Target, a Burkholderiaceae phosphotriesterase: MGSIKLHGWDKKPRTPIRSLKVGDIFLMALSESSYAVGRILSKLDIGHGVEFFDLNLSEHEVAAGQIENAEMLAGPVIVDSYWVFDRKPDCDWRIVGHESGFSPSEGVNAYFSYGGAQYWKIDLFGNQVEISKREAEELPPYTPQRDAQIKKWLTPLLKKQ

Starting binder, a nanobody (VHH): QVQLVESGGGLVQPGGSLRLSCVASGFTFSDVVDNWFRQAPGKEREFVAGVDAKTGRIYYADSVKGRFTVSRDDAKNTVYLQMNSLKPEDTGVYYCKRIYKEISLFLWGQGTQVTVSS

Backbone model:
Amino acid sequence: MGSIKLHGWDKKPRTPIRSLKVGDIFLMALSESSYAVGRILSKLDIGHGVEFFDLNLSEHEVAAGQIENAEMLAGPVIVDSYWVFDRKPDCDWRIVGHESGFSPSEGVNAYFSYGGAQYWKIDLFGNQVEISKREAEELPPYTPQRDAQIKKWLTPLLKKQ
Amino acid sequence: QVQLVESGGGLVQPGGSLRLSCVASGFTFSDVVDNWFRQAPGKEREFVAGVDAKTGRIYYADSVKGRFTVSRDDAKNTVYLQMNSLKPEDTGVYYCKRIYKEISLFLWGQGTQVTVSS
Repeated sequence: MGSIKLHGWDKKPRTPIRSLKVGDIFLMALSESSYAVGRILSKLDIGHGVEFFDLNLSEHEVAAGQIENAEMLAGPVIVDSYWVFDRKPDCDWRIVGHESGFSPSEGVNAYFSYGGAQYWKIDLFGNQVEISKREAEELPPYTPQRDAQIKKWLTPLLKKQ
Repeated sequence: QVQLVESGGGLVQPGGSLRLSCVASGFTFSDVVDNWFRQAPGKEREFVAGVDAKTGRIYYADSVKGRFTVSRDDAKNTVYLQMNSLKPEDTGVYYCKRIYKEISLFLWGQGTQVTVSS
């Protein structure tokens, strides 16, 4: 695990997509009093691969130790990073820090599928191979998500039993 | 609570039958693909059967075709695996996996043990 340095919520109210880096730490406002925490894993043609930690903050402040001790809440997803970090028409996601020396391991086995006449699987790093239609049915679609889509699944997952 | 919960496993003699259930909860998405996988000790998890809830398309692994039937009950948000003519090589932990196409996400269940032995 690399070294996490946090600059806080207020320093970067928006971030152009070309400035987003692997290892960037972000907060996502779920409501006025609820924030999810995530990390950028990769850059793809359709957005950025991210993961969310099992953290639900009541304020837009997080400590490095909270991130270091947290587990990943769900498998990685692809975010429409232009929409959520740069354009921000009705959402508030902000880069709040960076983990220097972070490198997602090859053990991050997240694959997505796409196709029409032929089907493909693609990983978080852009590597792809042709697969059958049946194999494509075992994988999530290769599509980016925006704030509203992510809130629909992330909010219930952050609720504890 | 967001989860998939398998049930219906157990010990059965060769030639017997079992019916597995996987109950999904917590999400209301309907464009899903439900898959059954199994894992024998020391082996990798392998595909068994699947169904696309929206299109009705169904797939079976060659090793189970003709013996296993996958089905859904949409009202109960449940997917079933009817396993007939069971063989010792069908022994393993059976997992359901649901792909949520609308949100490009998947979940695994915790699994249910199936043991086929005299």

The site runs from a charged target helix (Lys133, Arg134, Glu137, Glu138), through a loop (Leu139, Pro140, Pro141, Thr143, Gln145), to a more hydrophobic helical patch (Lys152, Trp153, Pro156, Leu157). The binder's CDR2 faces the charged helix, CDR1 touches both ends of the site, and CDR3 lies across the middle. Residues are numbered sequentially along each chain, not by an antibody scheme, and all mutations are in the binder. Every structure and binding effect described here is computed rather than measured.

The starting design is the initial incumbent, the best design so far, on which a mutant is built and against which it is judged. The first mutant changes Phe29 to Gln in CDR1 and Tyr59 to Asp in CDR2. Phe29 rests on target Lys152, and Tyr59 on Arg134 and Glu137. Predicted affinity is far lower. No reliable binding geometry emerges; losing aromatic packing and placing an acid near Glu137 could both contribute.

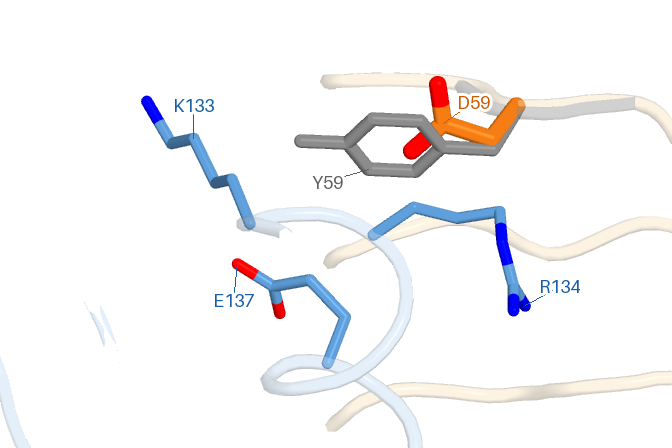
Tyr59 to Asp, overlaid on the earlier pose, with the old side chain gray, the new one orange, and target Lys133, Arg134 and Glu137 blue. The close-ups each come from a single predicted structure, whose polar contacts are dashed; some don't hold up in repeat predictions, and the text doesn't count them.

In CDR3, Ile103 to Leu alters a residue that lies against target Trp153 and hydrogen-bonds through its backbone to Gln145. The mutation is predicted to destabilize the complex severely. The binder cannot be placed with confidence, hinting that isoleucine's β-branched shape matters beyond its hydrophobicity.

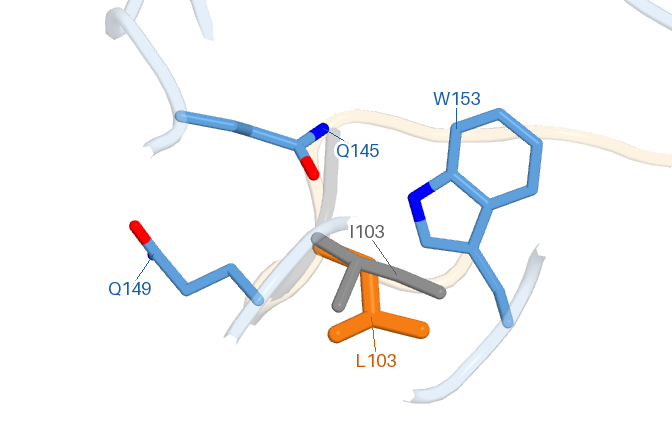
Ile103 to Leu, with target Gln145, Gln149 and Trp153.

Ser104 to Thr adds a methyl group to the neighboring residue, which hydrogen-bonds to target Thr143 and the Pro141 backbone. This mutant is expected to be a much weaker binder. Its orientation is uncertain, but because the hydroxyl is retained, crowding against the target loop is a plausible cause.

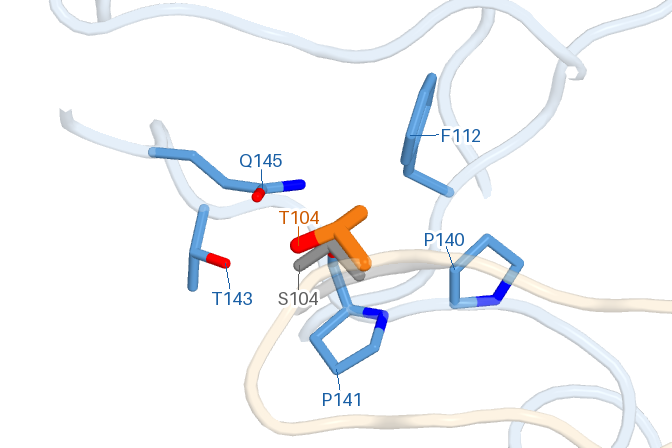
Ser104 to Thr, overlaid on the earlier pose, with target Phe112, Pro141 and Thr143.

Asp52 to Asn neutralizes a CDR2 carboxylate that sits close to the likewise negative target Glu137. The mutation is predicted to stabilize the complex and is carried forward. Asn52 hydrogen-bonds to Glu137 and packs against it, although binder Arg57 stops packing against target Lys133. The likely benefit is that a repulsion becomes a hydrogen bond with almost no change in size.

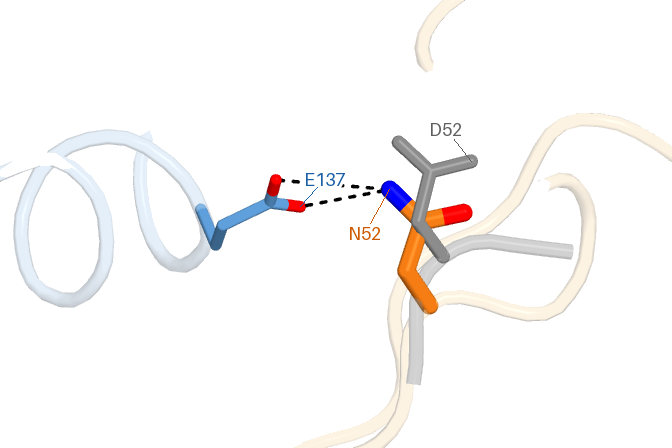
Asp52 to Asn, with target Glu137.

Asn52 to Ser shortens the side chain now bonded to target Glu137. Predicted affinity is lower, and Asn52 stays. Serine only grazes Glu137, presumably lacking the reach of the amide, and a new hydrogen bond from binder Lys101 to the target Leu139 backbone does not compensate.

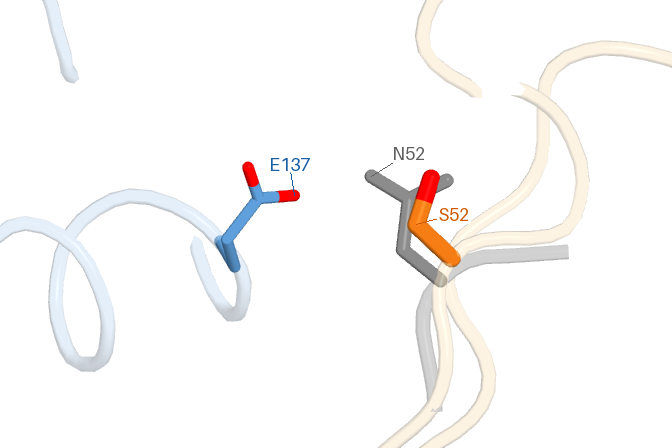
Asn52 to Ser, with target Glu137.

Lys101 to Leu removes the charge from a CDR3 residue in contact with target Pro141. The change is predicted to be highly damaging. Leucine settles against target Glu138, Leu139 and Pro140, but the binder shifts, and its framework residues Phe37 and Phe47 lose their hold on Glu138 and Arg134. The local packing seems to come at the expense of the wider interface.

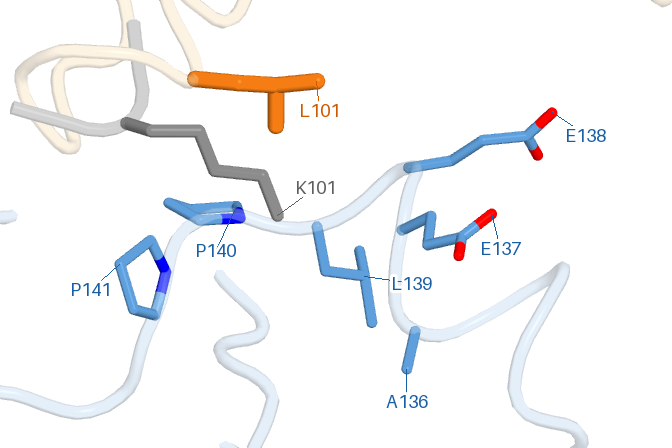
Lys101 to Leu, with target Ala136 through Pro141.

Ile99 to Val and Leu105 to Met are made together in CDR3. Ile99 covers target Glu138, Leu139 and Pro140, while Leu105 touches Val77 and Trp153. The double mutant is expected to be a stronger binder and becomes the incumbent. Val99 keeps the same partners, and Met105 keeps Trp153. Binder Arg57 also gains a salt bridge to target Glu137, and Lys101 a hydrogen bond to the Leu139 backbone. The binder may seat better, though neither mutation can be credited alone.

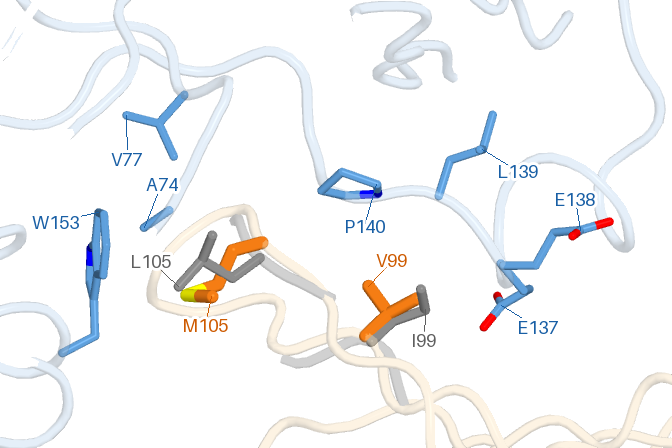
Ile99 to Val and Leu105 to Met, with target Val77, Glu138, Leu139, Pro140 and Trp153.

Phe29 to Val removes the CDR1 ring that leans on target Lys152. This is predicted to destabilize the complex. Valine makes no lasting contact with the target, probably because it is too short to reach the lysine.

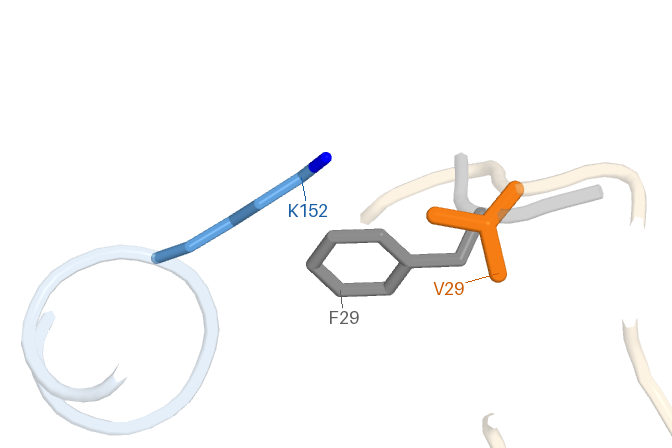
Phe29 to Val, with target Lys152.

Met105 to Trp enlarges a CDR3 side chain packed against target Trp153. Relative to the incumbent, predicted affinity is lower. The indole meets target Ala74 and Leu157 instead, and binder Arg57 loses its salt bridge to Glu137, suggesting that the ring is too bulky for the space methionine occupies.

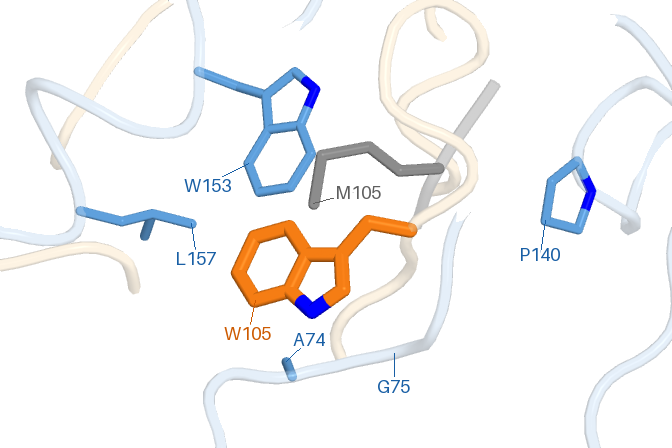
Met105 to Trp, with target Ala74, Trp153 and Leu157.

A mutant spanning all three CDRs combines Val33 to Tyr, Tyr59 to Asn, Lys97 to Leu and Ile103 to Pro. On the target, Val33 touches Glu137, Tyr59 touches Arg134 and Glu137, Lys97 hydrogen-bonds to the Glu138 backbone, and Ile103 engages Gln145 and Trp153. The combination is predicted to be severely damaging. The binder moves, Asn59 and Leu97 have no stable partners, and Tyr33 only brushes Glu138 and Leu139. Pro103 keeps Trp153 but, lacking a backbone NH, loses the bond to Gln145. The individual effects cannot be separated.

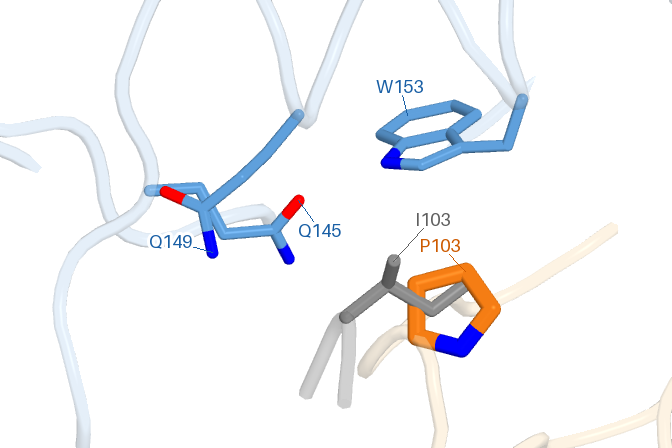
Ile103 to Pro, with target Gln145, Gln149 and Trp153.

Lys97 to Arg preserves the charge of the CDR3 residue that bonds to the target Glu138 backbone. A weaker binder is expected. Arg97 merely skims target Asn109 and Ala110, and the binder repositions, losing contacts made by its Phe29, Val33 and Asn35. Positive charge alone appears insufficient, perhaps because the broader guanidinium group fits poorly.

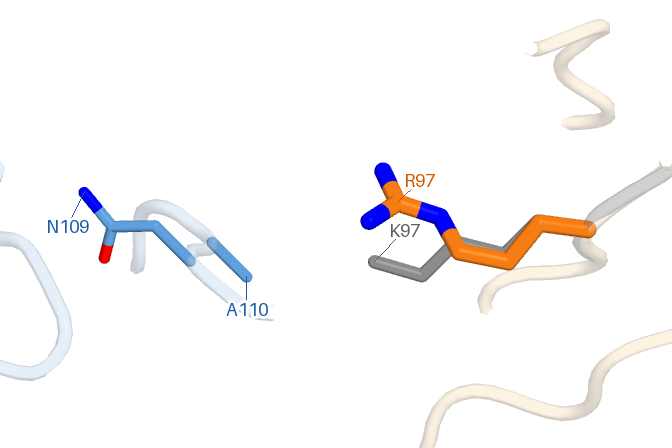
Lys97 to Arg, with the old binder overlaid on the new pose, near target Asn109 and Ala110.

Phe29 to Tyr adds a hydroxyl to the ring beside target Lys152. The mutation is predicted to be damaging. Tyr29 makes only marginal contact with Lys152 and Trp153, so the polar tip may keep the ring from lying as phenylalanine does.

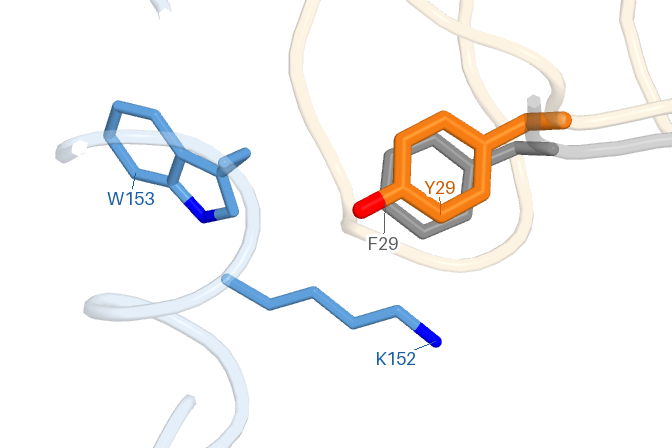
Phe29 to Tyr, with target Lys152 and Trp153.

Phe27 to His puts a smaller, more polar ring where CDR1 meets target Trp153 and Pro156. It is predicted to be tolerated, with essentially unchanged affinity, and the incumbent is kept. His27 retains both partners, reaches Leu157 and hydrogen-bonds to the Trp153 backbone. Binder Ile103 loses its bond to target Gln145, which may offset these gains.

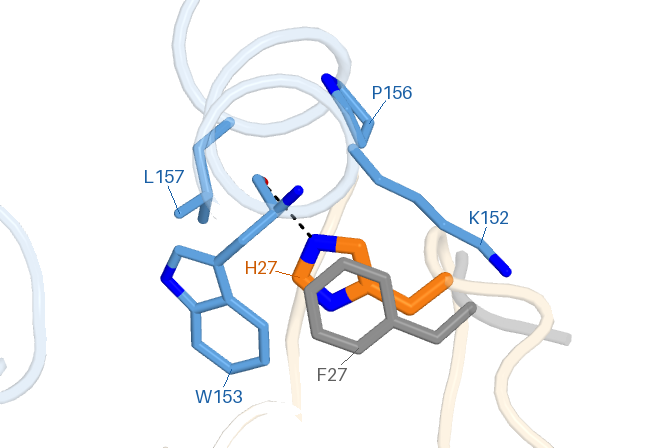
Phe27 to His, with target Trp153, Pro156 and Leu157.

Phe27 to Tyr is paired with Ile103 to Thr. Both original residues touch target Trp153, with Phe27 also on Pro156 and Ile103 bonded to Gln145. Together they are predicted to destabilize the complex. Tyr27 keeps only Pro156, while Thr103 contacts Gln149 and Trp153 without the Gln145 bond. Either loss could outweigh a new salt bridge from binder Glu102 to target Lys152.

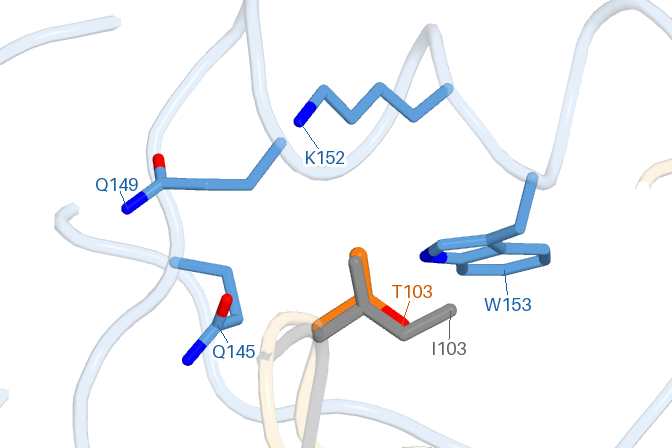
Ile103 to Thr, with target Gln145, Gln149, Lys152 and Trp153.

Ile103 to Leu and Met105 to Leu change CDR3 side chains that rest on target Trp153, the former at the position bonded to Gln145. Predicted affinity is much lower. Both leucines preserve these contacts, so the local picture does not explain the drop, although binder Asn35 loses target Glu138 and Arg57 its bridge to Glu137. Leu103 is the likelier cause, given its earlier effect alone.

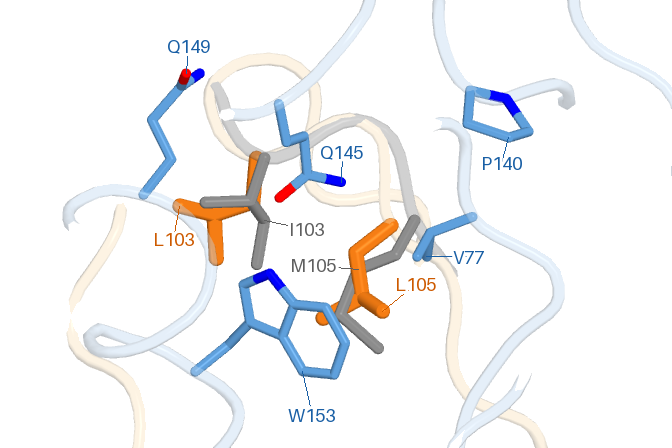
Ile103 to Leu and Met105 to Leu, with target Val77, Gln145 and Trp153.

Asn52 to Arg, Tyr59 to Asn, Lys101 to Pro and Met105 to Leu are introduced at once. On the target, Asn52 bonds to Glu137, Tyr59 covers Arg134 and Glu137, Lys101 engages the Leu139 backbone and Pro141, and Met105 touches Trp153. This mutant is expected to be a far weaker binder. No dependable arrangement of the complex is found; lost contacts along the charged helix and a proline constraining CDR3 are both possible reasons.

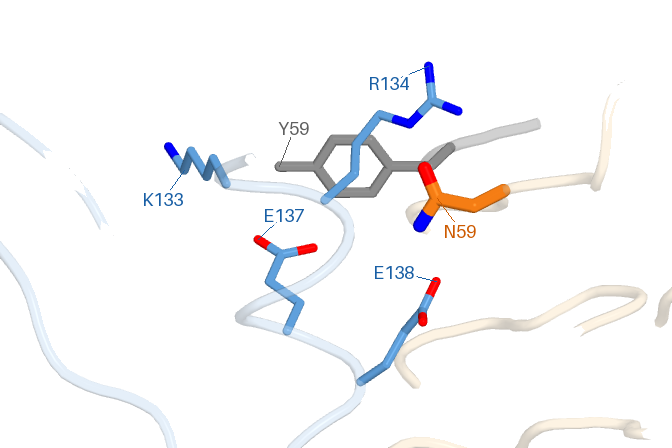
Tyr59 to Asn, with target Lys133, Arg134, Glu137 and Glu138.

Arg57 to Asp in CDR2 accompanies Ser104 to Ala, Met105 to Leu and Phe106 to Glu in CDR3. Arg57 pairs with target Glu137 but lies near the positive Lys133. Ser104 touches target Pro141 and bonds to its backbone, Met105 rests on Trp153, and Phe106 on Pro140. The set is predicted to be advantageous and is adopted. Ala104, Leu105 and Glu106 keep the same packing partners, but the serine hydrogen bond disappears, binder Lys101 leaves Pro141, and Asp57 sits near the like-charged Glu137. These contacts do not readily explain the gain. Relief of repulsion from Lys133 may help, but no mutation is isolated.

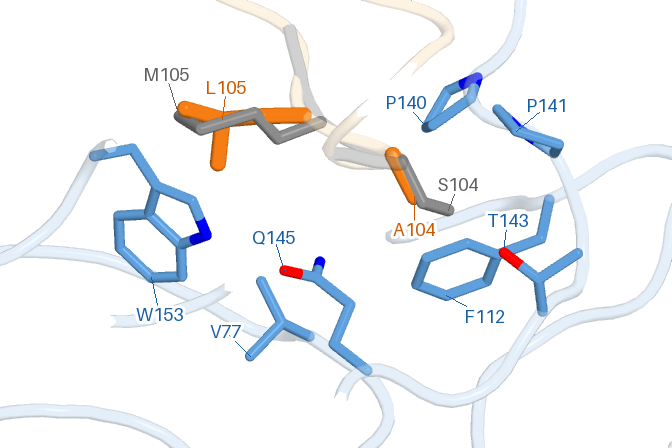
Ser104 to Ala and Met105 to Leu, with target Pro140, Pro141, Thr143 and Trp153.

The best design overall carries Asp52 to Asn, Arg57 to Asp, Ile99 to Val, Ser104 to Ala and Phe106 to Glu, with position 105 back at its original leucine. Its interface is modelled with confidence, and its predicted affinity is far higher than that of the starting design.

Final binder: QVQLVESGGGLVQPGGSLRLSCVASGFTFSDVVDNWFRQAPGKEREFVAGVNAKTGDIYYADSVKGRFTVSRDDAKNTVYLQMNSLKPEDTGVYYCKRVYKEIALELWGQGTQVTVSS

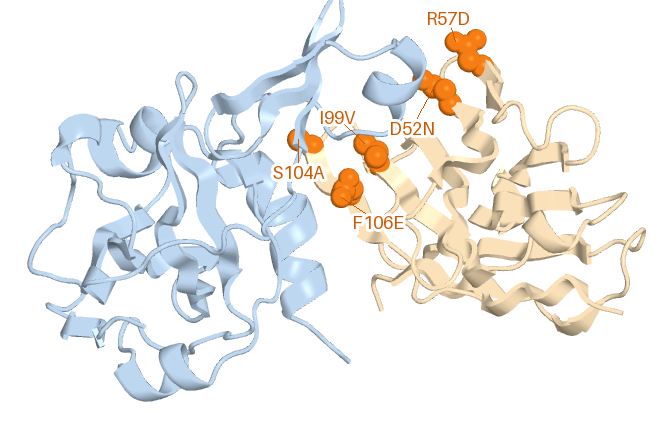
The final complex, with the target pale blue, the binder pale orange, and side chains that differ from the start as orange spheres.

At the target's charged helix, the predictions favor a neutral amide at binder position 52, long enough to hydrogen-bond to Glu137, and lysine rather than arginine at 97 for Glu138. Binder Val33 and Tyr59 also pack here, though they are only varied in combinations. Along the target loop, the favored binder has a compact hydrophobic residue at 99, lysine rather than leucine at 101, and a small residue at 104, where alanine or serine suits and threonine does not. Acids at 57 and 106 are accommodated, at least in the combination tried.

Around target Lys152, Trp153 and Pro156, the predictions favor phenylalanine or histidine at binder position 27, phenylalanine at 29, isoleucine at 103, and leucine or methionine at 105. They argue against an acid at 52, a shorter or hydroxylated side chain at 29, a bulky ring at 105, and mutations that shift the binder's overall placement. Even a swap as conservative as Ile103 to Leu is predicted to be very costly, so side-chain shape appears to matter here as much as chemical class.